Tuning a minibinder against a phage tail terminator protein

The target is a phage tail terminator family protein from Clostridium, and the sequence used may be just one domain of it. The site is made mostly of loops, together with a stretch of helix and a little strand. The binder is a helical miniprotein of 72 residues.

Target sequence: MVALEDINKSIVKQVKQGLINTAYNAVGFSSTDIKEEIIRPCFYVEFFKNKTGKFNASNKERKLTTKLYYFALNPNKYKLELMEIQDLLEGTFLEGLKINDNFIINIDDGIEFDIDKQNGFLTATFDLYTIEEIPQDESIPYMDNLQIN

Starting binder: GKEKVKKMLKELEKLVKEDKDEEAEKQFGKILEEIVKMDGDEGEIMALLLAKLYAAFRNGDKALFMKIYNAN

Modelled complex:
Amino acid sequence: MVALEDINKSIVKQVKQGLINTAYNAVGFSSTDIKEEIIRPCFYVEFFKNKTGKFNASNKERKLTTKLYYFALNPNKYKLELMEIQDLLEGTFLEGLKINDNFIINIDDGIEFDIDKQNGFLTATFDLYTIEEIPQDESIPYMDNLQIN
Amino acid sequence: GKEKVKKMLKELEKLVKEDKDEEAEKQFGKILEEIVKMDGDEGEIMALLLAKLYAAFRNGDKALFMKIYNAN
């Protein structure tokens, strides 16, 4: 199963690559707790609703909700900045999220954009859905009430 | 106003060219405050410009900073 840390690193890498030919190529990602003062502009990533389960005898599934934040430089004058970032992020994730050369996670339901007008930031919310093979030794179920003699 | 912000941007360009980073950072803050006072579309346009300039400045990309500044 792809680790959450690897998904996070892939999001960071893909955003940076999507912005490389723009004025925003230098904007960093905050790893700081959102309760602390955020140095603007910056991106920030949160994960929600990580649900995993068995898809069939040979595969497991995961659904992960991702929220990508962009905090505008000026929290009181952000309209054009956030519109530009939204356009760039739409393009950046058009083909899904690339984990590595052989693994792309499609963004099944698209990306929902929202602007927090009070705090001057954009959010991009999307779900990541994967089906991955269960390693042979891990595919044997643990069954508390099953006796195999 | 617009003319005040334009003068402040010219001083910012000088500070960046001279590698006076602490002074440039303070000048960014002053320009931010002046832009909030600007009404209408001009304030939004200046805010966008400053965001692009600051991104280049924070990365130490002086060439990109000057490209953005001279195009506007």

All structures and binding outcomes here come from computer prediction, and none from an experiment.

At the start, the binder's second helix lies against the target loop carrying Leu73, Asn74, Asn76 and Lys77. Its third helix runs past target Lys79, Leu80, Glu81 and Glu84 and on to Ala23, Tyr24, Ala26 and Pro41. Each variant makes one swap in the binder and is compared with the baseline, the best design so far.

1. Q: What does A55Y do in the binder's third helix? A: Predicted affinity falls. Binder Ala55 only grazes target Ala23, Ala26 and Val27, and with tyrosine there the complex can no longer be modelled with confidence. The long, rigid ring may not fit among those small side chains, though so uncertain a structure cannot confirm it.

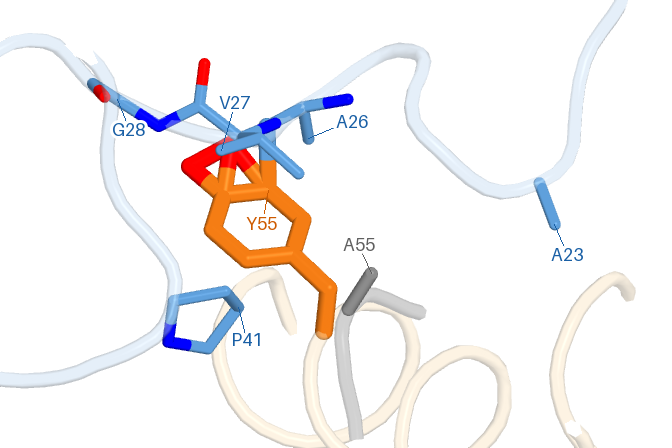
The A55Y swap near target Ala23, Ala26, Val27 and Pro41, with the old side chain gray, the new one orange and target residues blue. Dashes in these pictures mark polar contacts in a single prediction; only those that persist from model to model count as bonds in the text.

2. Q: How does I68S, in the fourth helix, fare? A: It is inferior by the score. Binder Ile68 just brushes target Ala23, and serine keeps no consistent contact, although binder Glu44 picks up packing against target Lys79. So faint a lost contact explains little. Perhaps the hydrophobic isoleucine supports the binder's own fold.

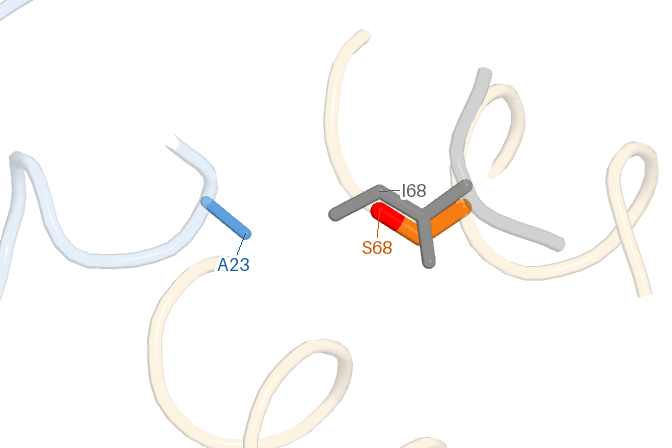
The I68S swap beside target Ala23.

3. Q: What comes of A47V, in the third helix? A: A large predicted loss. Binder Ala47 rests against target Lys77, while the valine variant finds no reliable placement on the target. Valine adds just two methyl groups, but it branches right beside the backbone, which suggests that space here is tight.

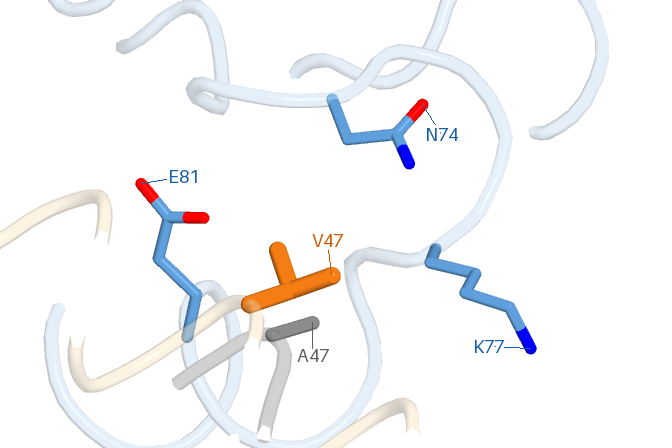
The A47V swap with target Asn74, Lys77 and Glu81.

4. Q: And A51T, one helical turn along? A: This swap is expected to help. Binder Ala51 packs against target Leu73 and Glu81; threonine keeps both contacts and adds a hydrogen bond to Glu81. With a methyl and a hydroxyl, it plausibly suits a spot that is part greasy and part charged. A51T joins the baseline.

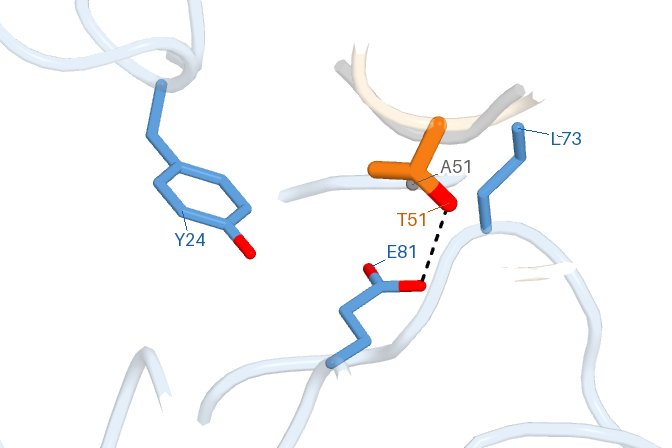
The A51T swap among target Tyr24, Leu73 and Glu81.

5. Q: What is the effect of N59I, at the end of the third helix? A: Predicted affinity holds about level. Isoleucine sits against target Ala26 just as asparagine does. Elsewhere, binder Thr51 gains contact with target Pro41 while binder Leu48 loses target Leu80, changes that may offset each other. Asn59 stays.

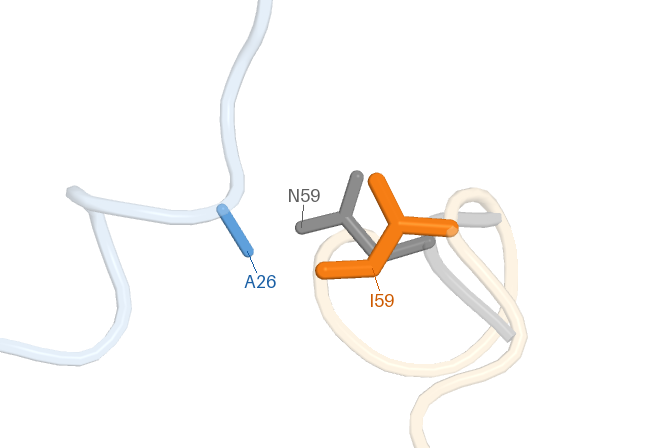
The N59I swap by target Ala26, with the old binder overlaid on the new pose.

6. Q: How does A47D go, placing an acid beside target Lys77? A: Predicted affinity falls sharply. Alanine's snug contact with the lysine gives way to a complex too uncertain to interpret. A salt bridge looks possible on paper, but aspartate is bigger than alanine and costly to shield from water, and the like-charged target Glu81 is nearby.

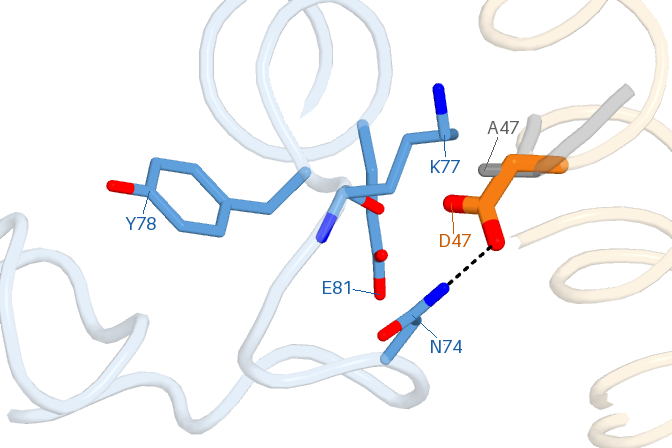
The A47D swap with target Asn74, Lys77, Tyr78 and Glu81.

7. Q: What about N59Q? A: The score is essentially unchanged, and the baseline stands. Glutamine carries its amide one carbon farther out than asparagine, yet makes the same contact with target Ala26. Since isoleucine does so too, this edge position seems fairly indifferent to polarity.

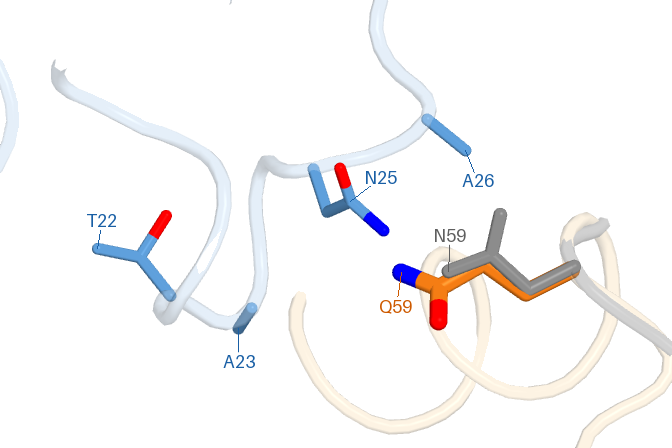
The N59Q swap near target Thr22, Ala23, Asn25 and Ala26.

8. Q: What follows from E44K, a charge reversal early in the third helix? A: It is expected to hurt badly. Binder Glu44 packs on target Lys77 and Leu80 and hydrogen-bonds to the backbone of Lys79. With lysine, the binder docks differently and residue 44 merely skims target Ala26. Lysine cannot accept that hydrogen bond, and the two target lysines probably repel it.

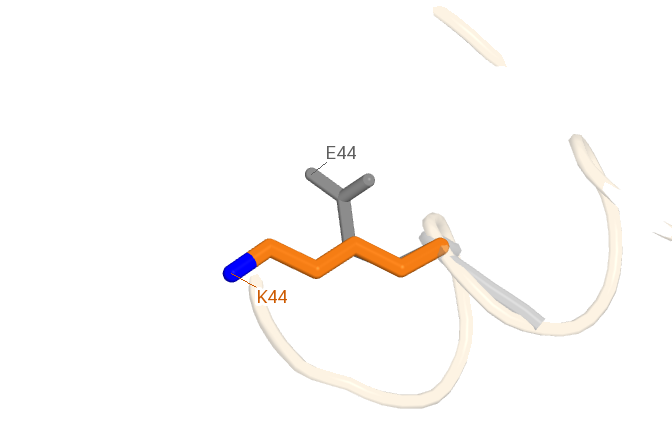
The E44K swap, with the old binder overlaid on the new pose and no target residue near enough to draw.

9. Q: How does E44F do at the same position? A: The result is a predicted loss. Phenylalanine lies against target Lys77, Lys79 and Leu80, but cannot make glutamate's hydrogen bond to the Lys79 backbone. Packing alone apparently does not replace the acid, although the neutral ring does less harm than a positive charge.

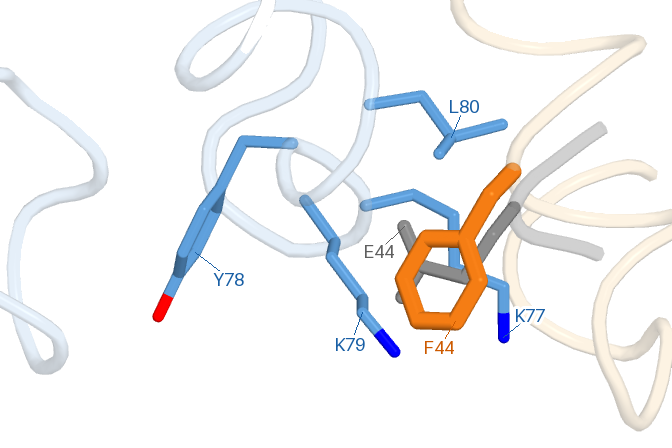
The E44F swap against target Lys77, Tyr78, Lys79 and Leu80.

10. Q: Where does A47L lead? A: This variant is far inferior by the score. In place of alanine's contact with target Lys77 there is no trustworthy docking at all. Leucine is hydrophobic and favors helices, so its bulk is the likeliest problem.

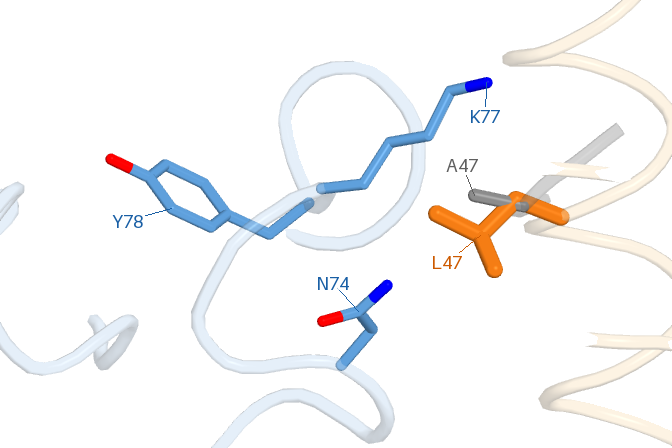
The A47L swap with target Asn74, Lys77 and Tyr78.

11. Q: What does M38D change, in the loop after the second helix? A: Next to nothing in predicted affinity. Binder residue 38 hydrogen-bonds to target Lys77 through its backbone, whether it is methionine or aspartate. That likely explains why such different side chains perform alike. Met38 remains.

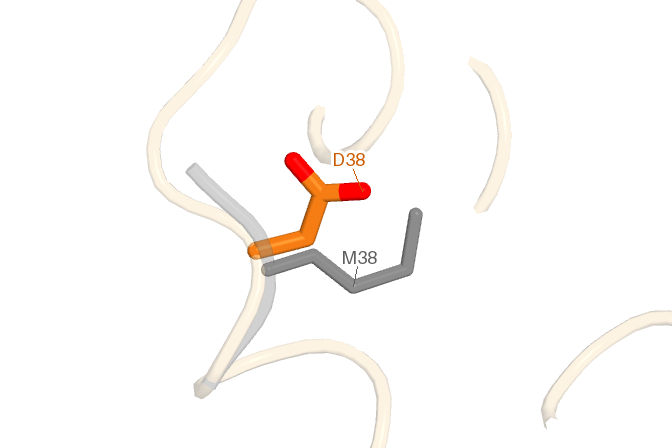
The M38D swap, with no target residue close enough to appear.

12. Q: What happens with L64Q, in the fourth helix? A: Predicted affinity rises. Neither leucine nor glutamine has a lasting contact with the target, so the interface does not account for the result. A polar side chain may simply suit this part of the binder better, but that is a guess. The baseline becomes A51T+L64Q.

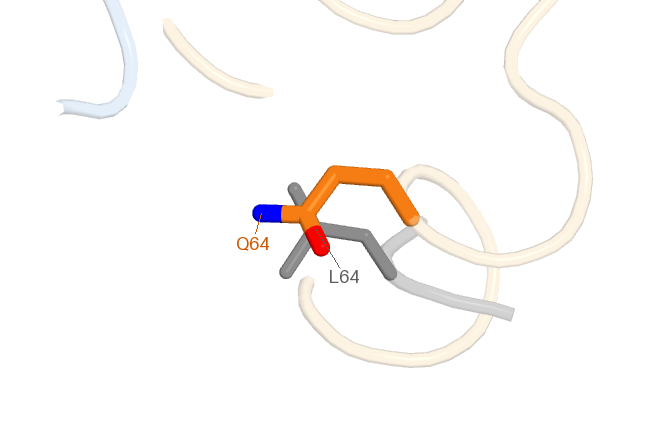
The L64Q swap, with no target residue within drawing range.

13. Q: How does A47S compare with the baseline? A: It is expected to hurt. Serine preserves alanine's packing on target Lys77 and even adds a hydrogen bond to that residue's backbone. The penalty is milder than for the bigger side chains, which fits a cramped site. The new bond may not repay the cost of burying a hydroxyl, or serine's weaker taste for helices.

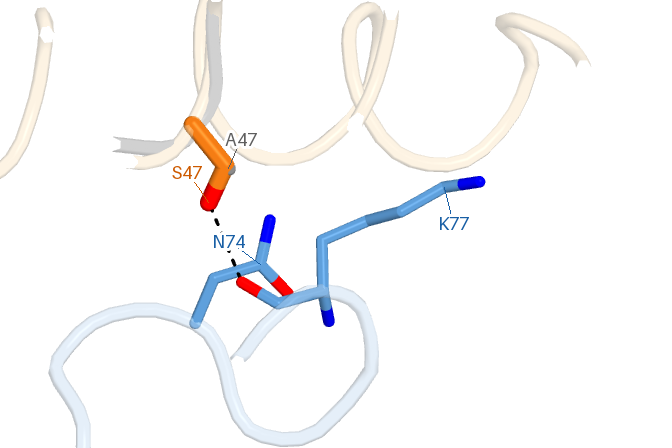
The A47S swap beside target Asn74 and Lys77.

14. Q: What does A55I bring? A: A large predicted gain. Binder Ala55 scarcely reaches target Ala23 and Ala26, whereas isoleucine packs against Tyr24, Ala26, Val27 and Pro41. Binder Lys52 also regains the contact with target Tyr24 that it has in the starting design. Isoleucine appears to fill a hydrophobic hollow that alanine leaves empty and that tyrosine is too large for. The baseline is now A51T+L64Q+A55I.

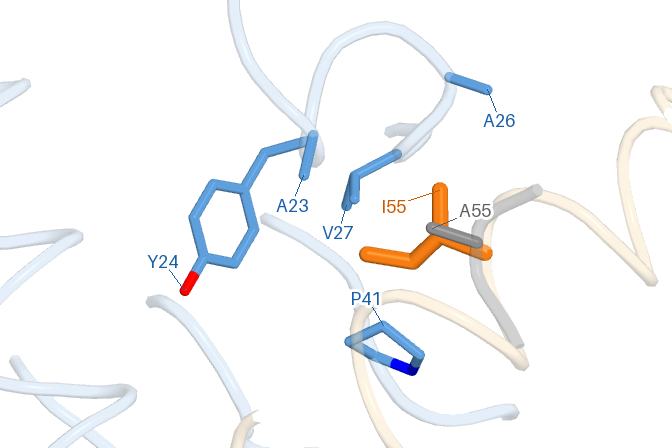
The A55I swap among target Ala23, Tyr24, Ala26, Val27 and Pro41.

15. Q: What comes of I35V, in the second helix? A: The variant roughly ties with the baseline and is not kept. Valine, one carbon smaller than isoleucine, still packs against target Lys77, so that carbon seems dispensable. Binder Glu44 meanwhile trades its packing on target Lys79 for a salt bridge with Lys77.

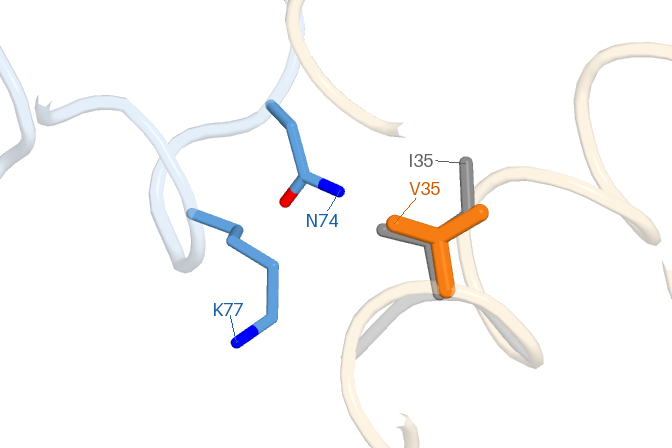
The I35V swap next to target Asn74 and Lys77.

16. Q: And I35E? A: Predicted affinity barely moves. Glutamate gives up isoleucine's packing on target Lys77 and hydrogen-bonds to target Asn74 instead. Binder Glu44 gains a salt bridge with Lys77 but loses its bond to the Lys79 backbone, and binder Val36 comes off target Asn76. The exchanges seem to balance, and Ile35 stays.

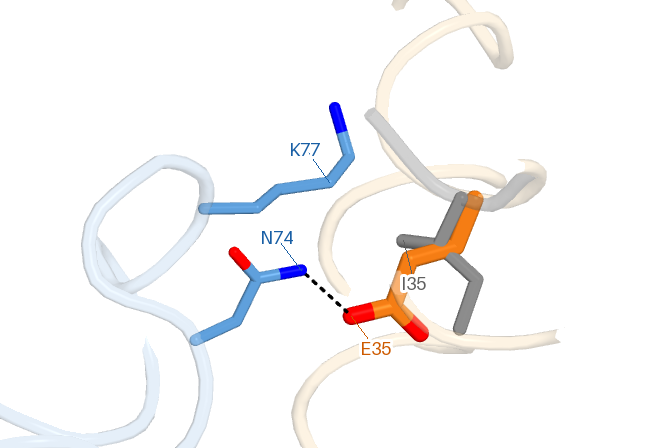
The I35E swap next to target Asn74 and Lys77.

17. Q: How does A47L fare on the present baseline? A: Predicted affinity falls steeply. This time leucine does pack on target Lys77, as alanine does, but binder Leu32 loses target Leu73 and Asn74, and binder Ile35 loses Lys77. A salt bridge from binder Glu44 to Lys77 and a hydrogen bond from binder Arg58 to the backbone of target Arg40 do not make up for it. The leucine seems to wedge the second helix away from the target.

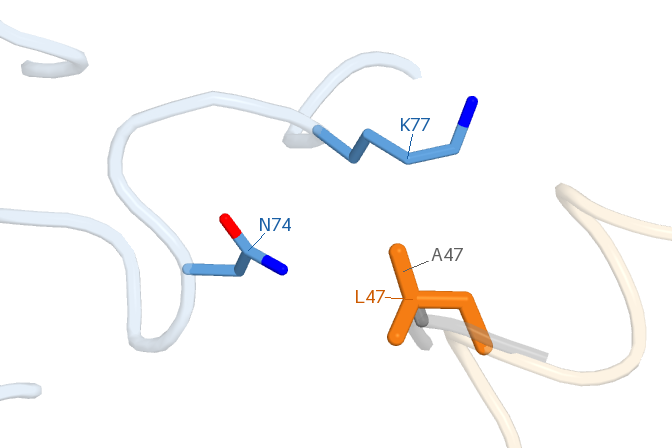
The A47L swap on the later baseline, with target Asn74 and Lys77.

18. Q: What does R58Y do, late in the third helix? A: It scores about even with the baseline. Binder Arg58 makes only glancing contact with target Ile39, and tyrosine has no persistent contact at all. There is apparently little to lose here, and Arg58 stays.

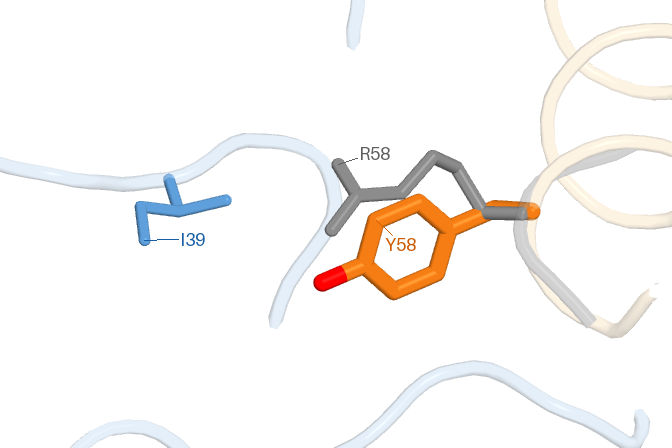
The R58Y swap near target Ile39.

19. Q: What is the outcome of I45P, near the start of the third helix? A: There is no clear predicted gain or loss, so it is not carried forward. Binder Ile45 hardly meets target Leu80, while proline packs against it. Binder Val36 gains a backbone hydrogen bond to target Lys77, binder Glu44 bonds to the backbone of target Tyr78, and binder Leu50 packs on target Leu73. Proline is often tolerated in a helix's first turn, but it is unclear why the added contacts bring no benefit.

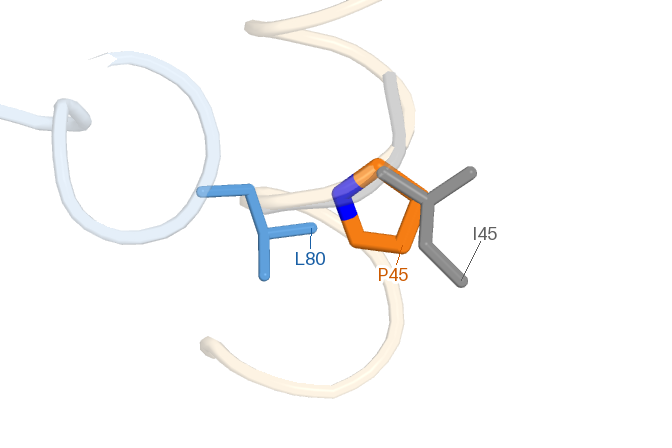
The I45P swap beside target Leu80.

The best design overall is A51T+L64Q+A55I. It is far superior to the start by the score, and its interface is predicted with confidence.

Final binder: GKEKVKKMLKELEKLVKEDKDEEAEKQFGKILEEIVKMDGDEGEIMALLLTKLYIAFRNGDKAQFMKIYNAN

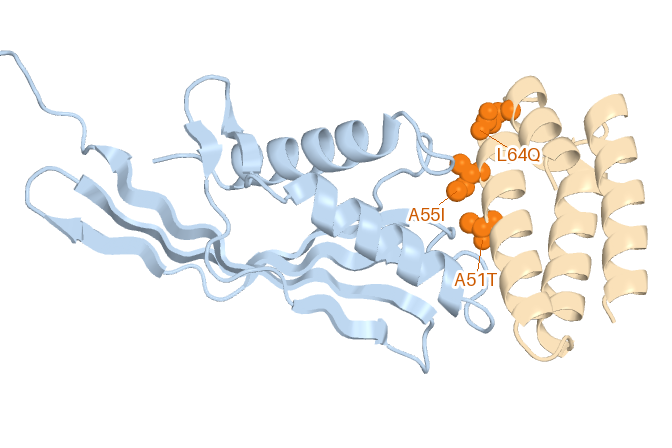
The whole final complex, with the target pale blue, the binder pale orange and the side chains that differ from the start as orange spheres.

So what does this target want? The predictions favor a binder whose third helix carries most of the interface, with each side chain sized to its spot. Position 55 does best with a medium hydrophobic residue, isoleucine, against target Tyr24, Ala26, Val27 and Pro41. Position 51 favors threonine, which packs on target Leu73 and hydrogen-bonds to Glu81. Position 47 favors alanine against target Lys77, and position 44 favors glutamate, an acid that can bond to the target backbone at Lys79.

Several other binder residues make contacts that no swap tests. Leu48 lies on target Leu80, Glu81 and Glu84, Lys52 forms a salt bridge with Glu84, and Tyr54 covers Pro41 and Leu73. From the second helix, Leu32 and Val36 hold the target loop running from Leu73 to Asn76.

Binder positions 35, 38, 45, 58 and 59 tolerate the swaps tried with little predicted change. In the fourth helix, the predictions prefer glutamine at 64 and isoleucine at 68, for reasons the contacts leave open. They argue against anything larger than alanine at 47, a positive charge or an aromatic ring at 44, and tyrosine at 55.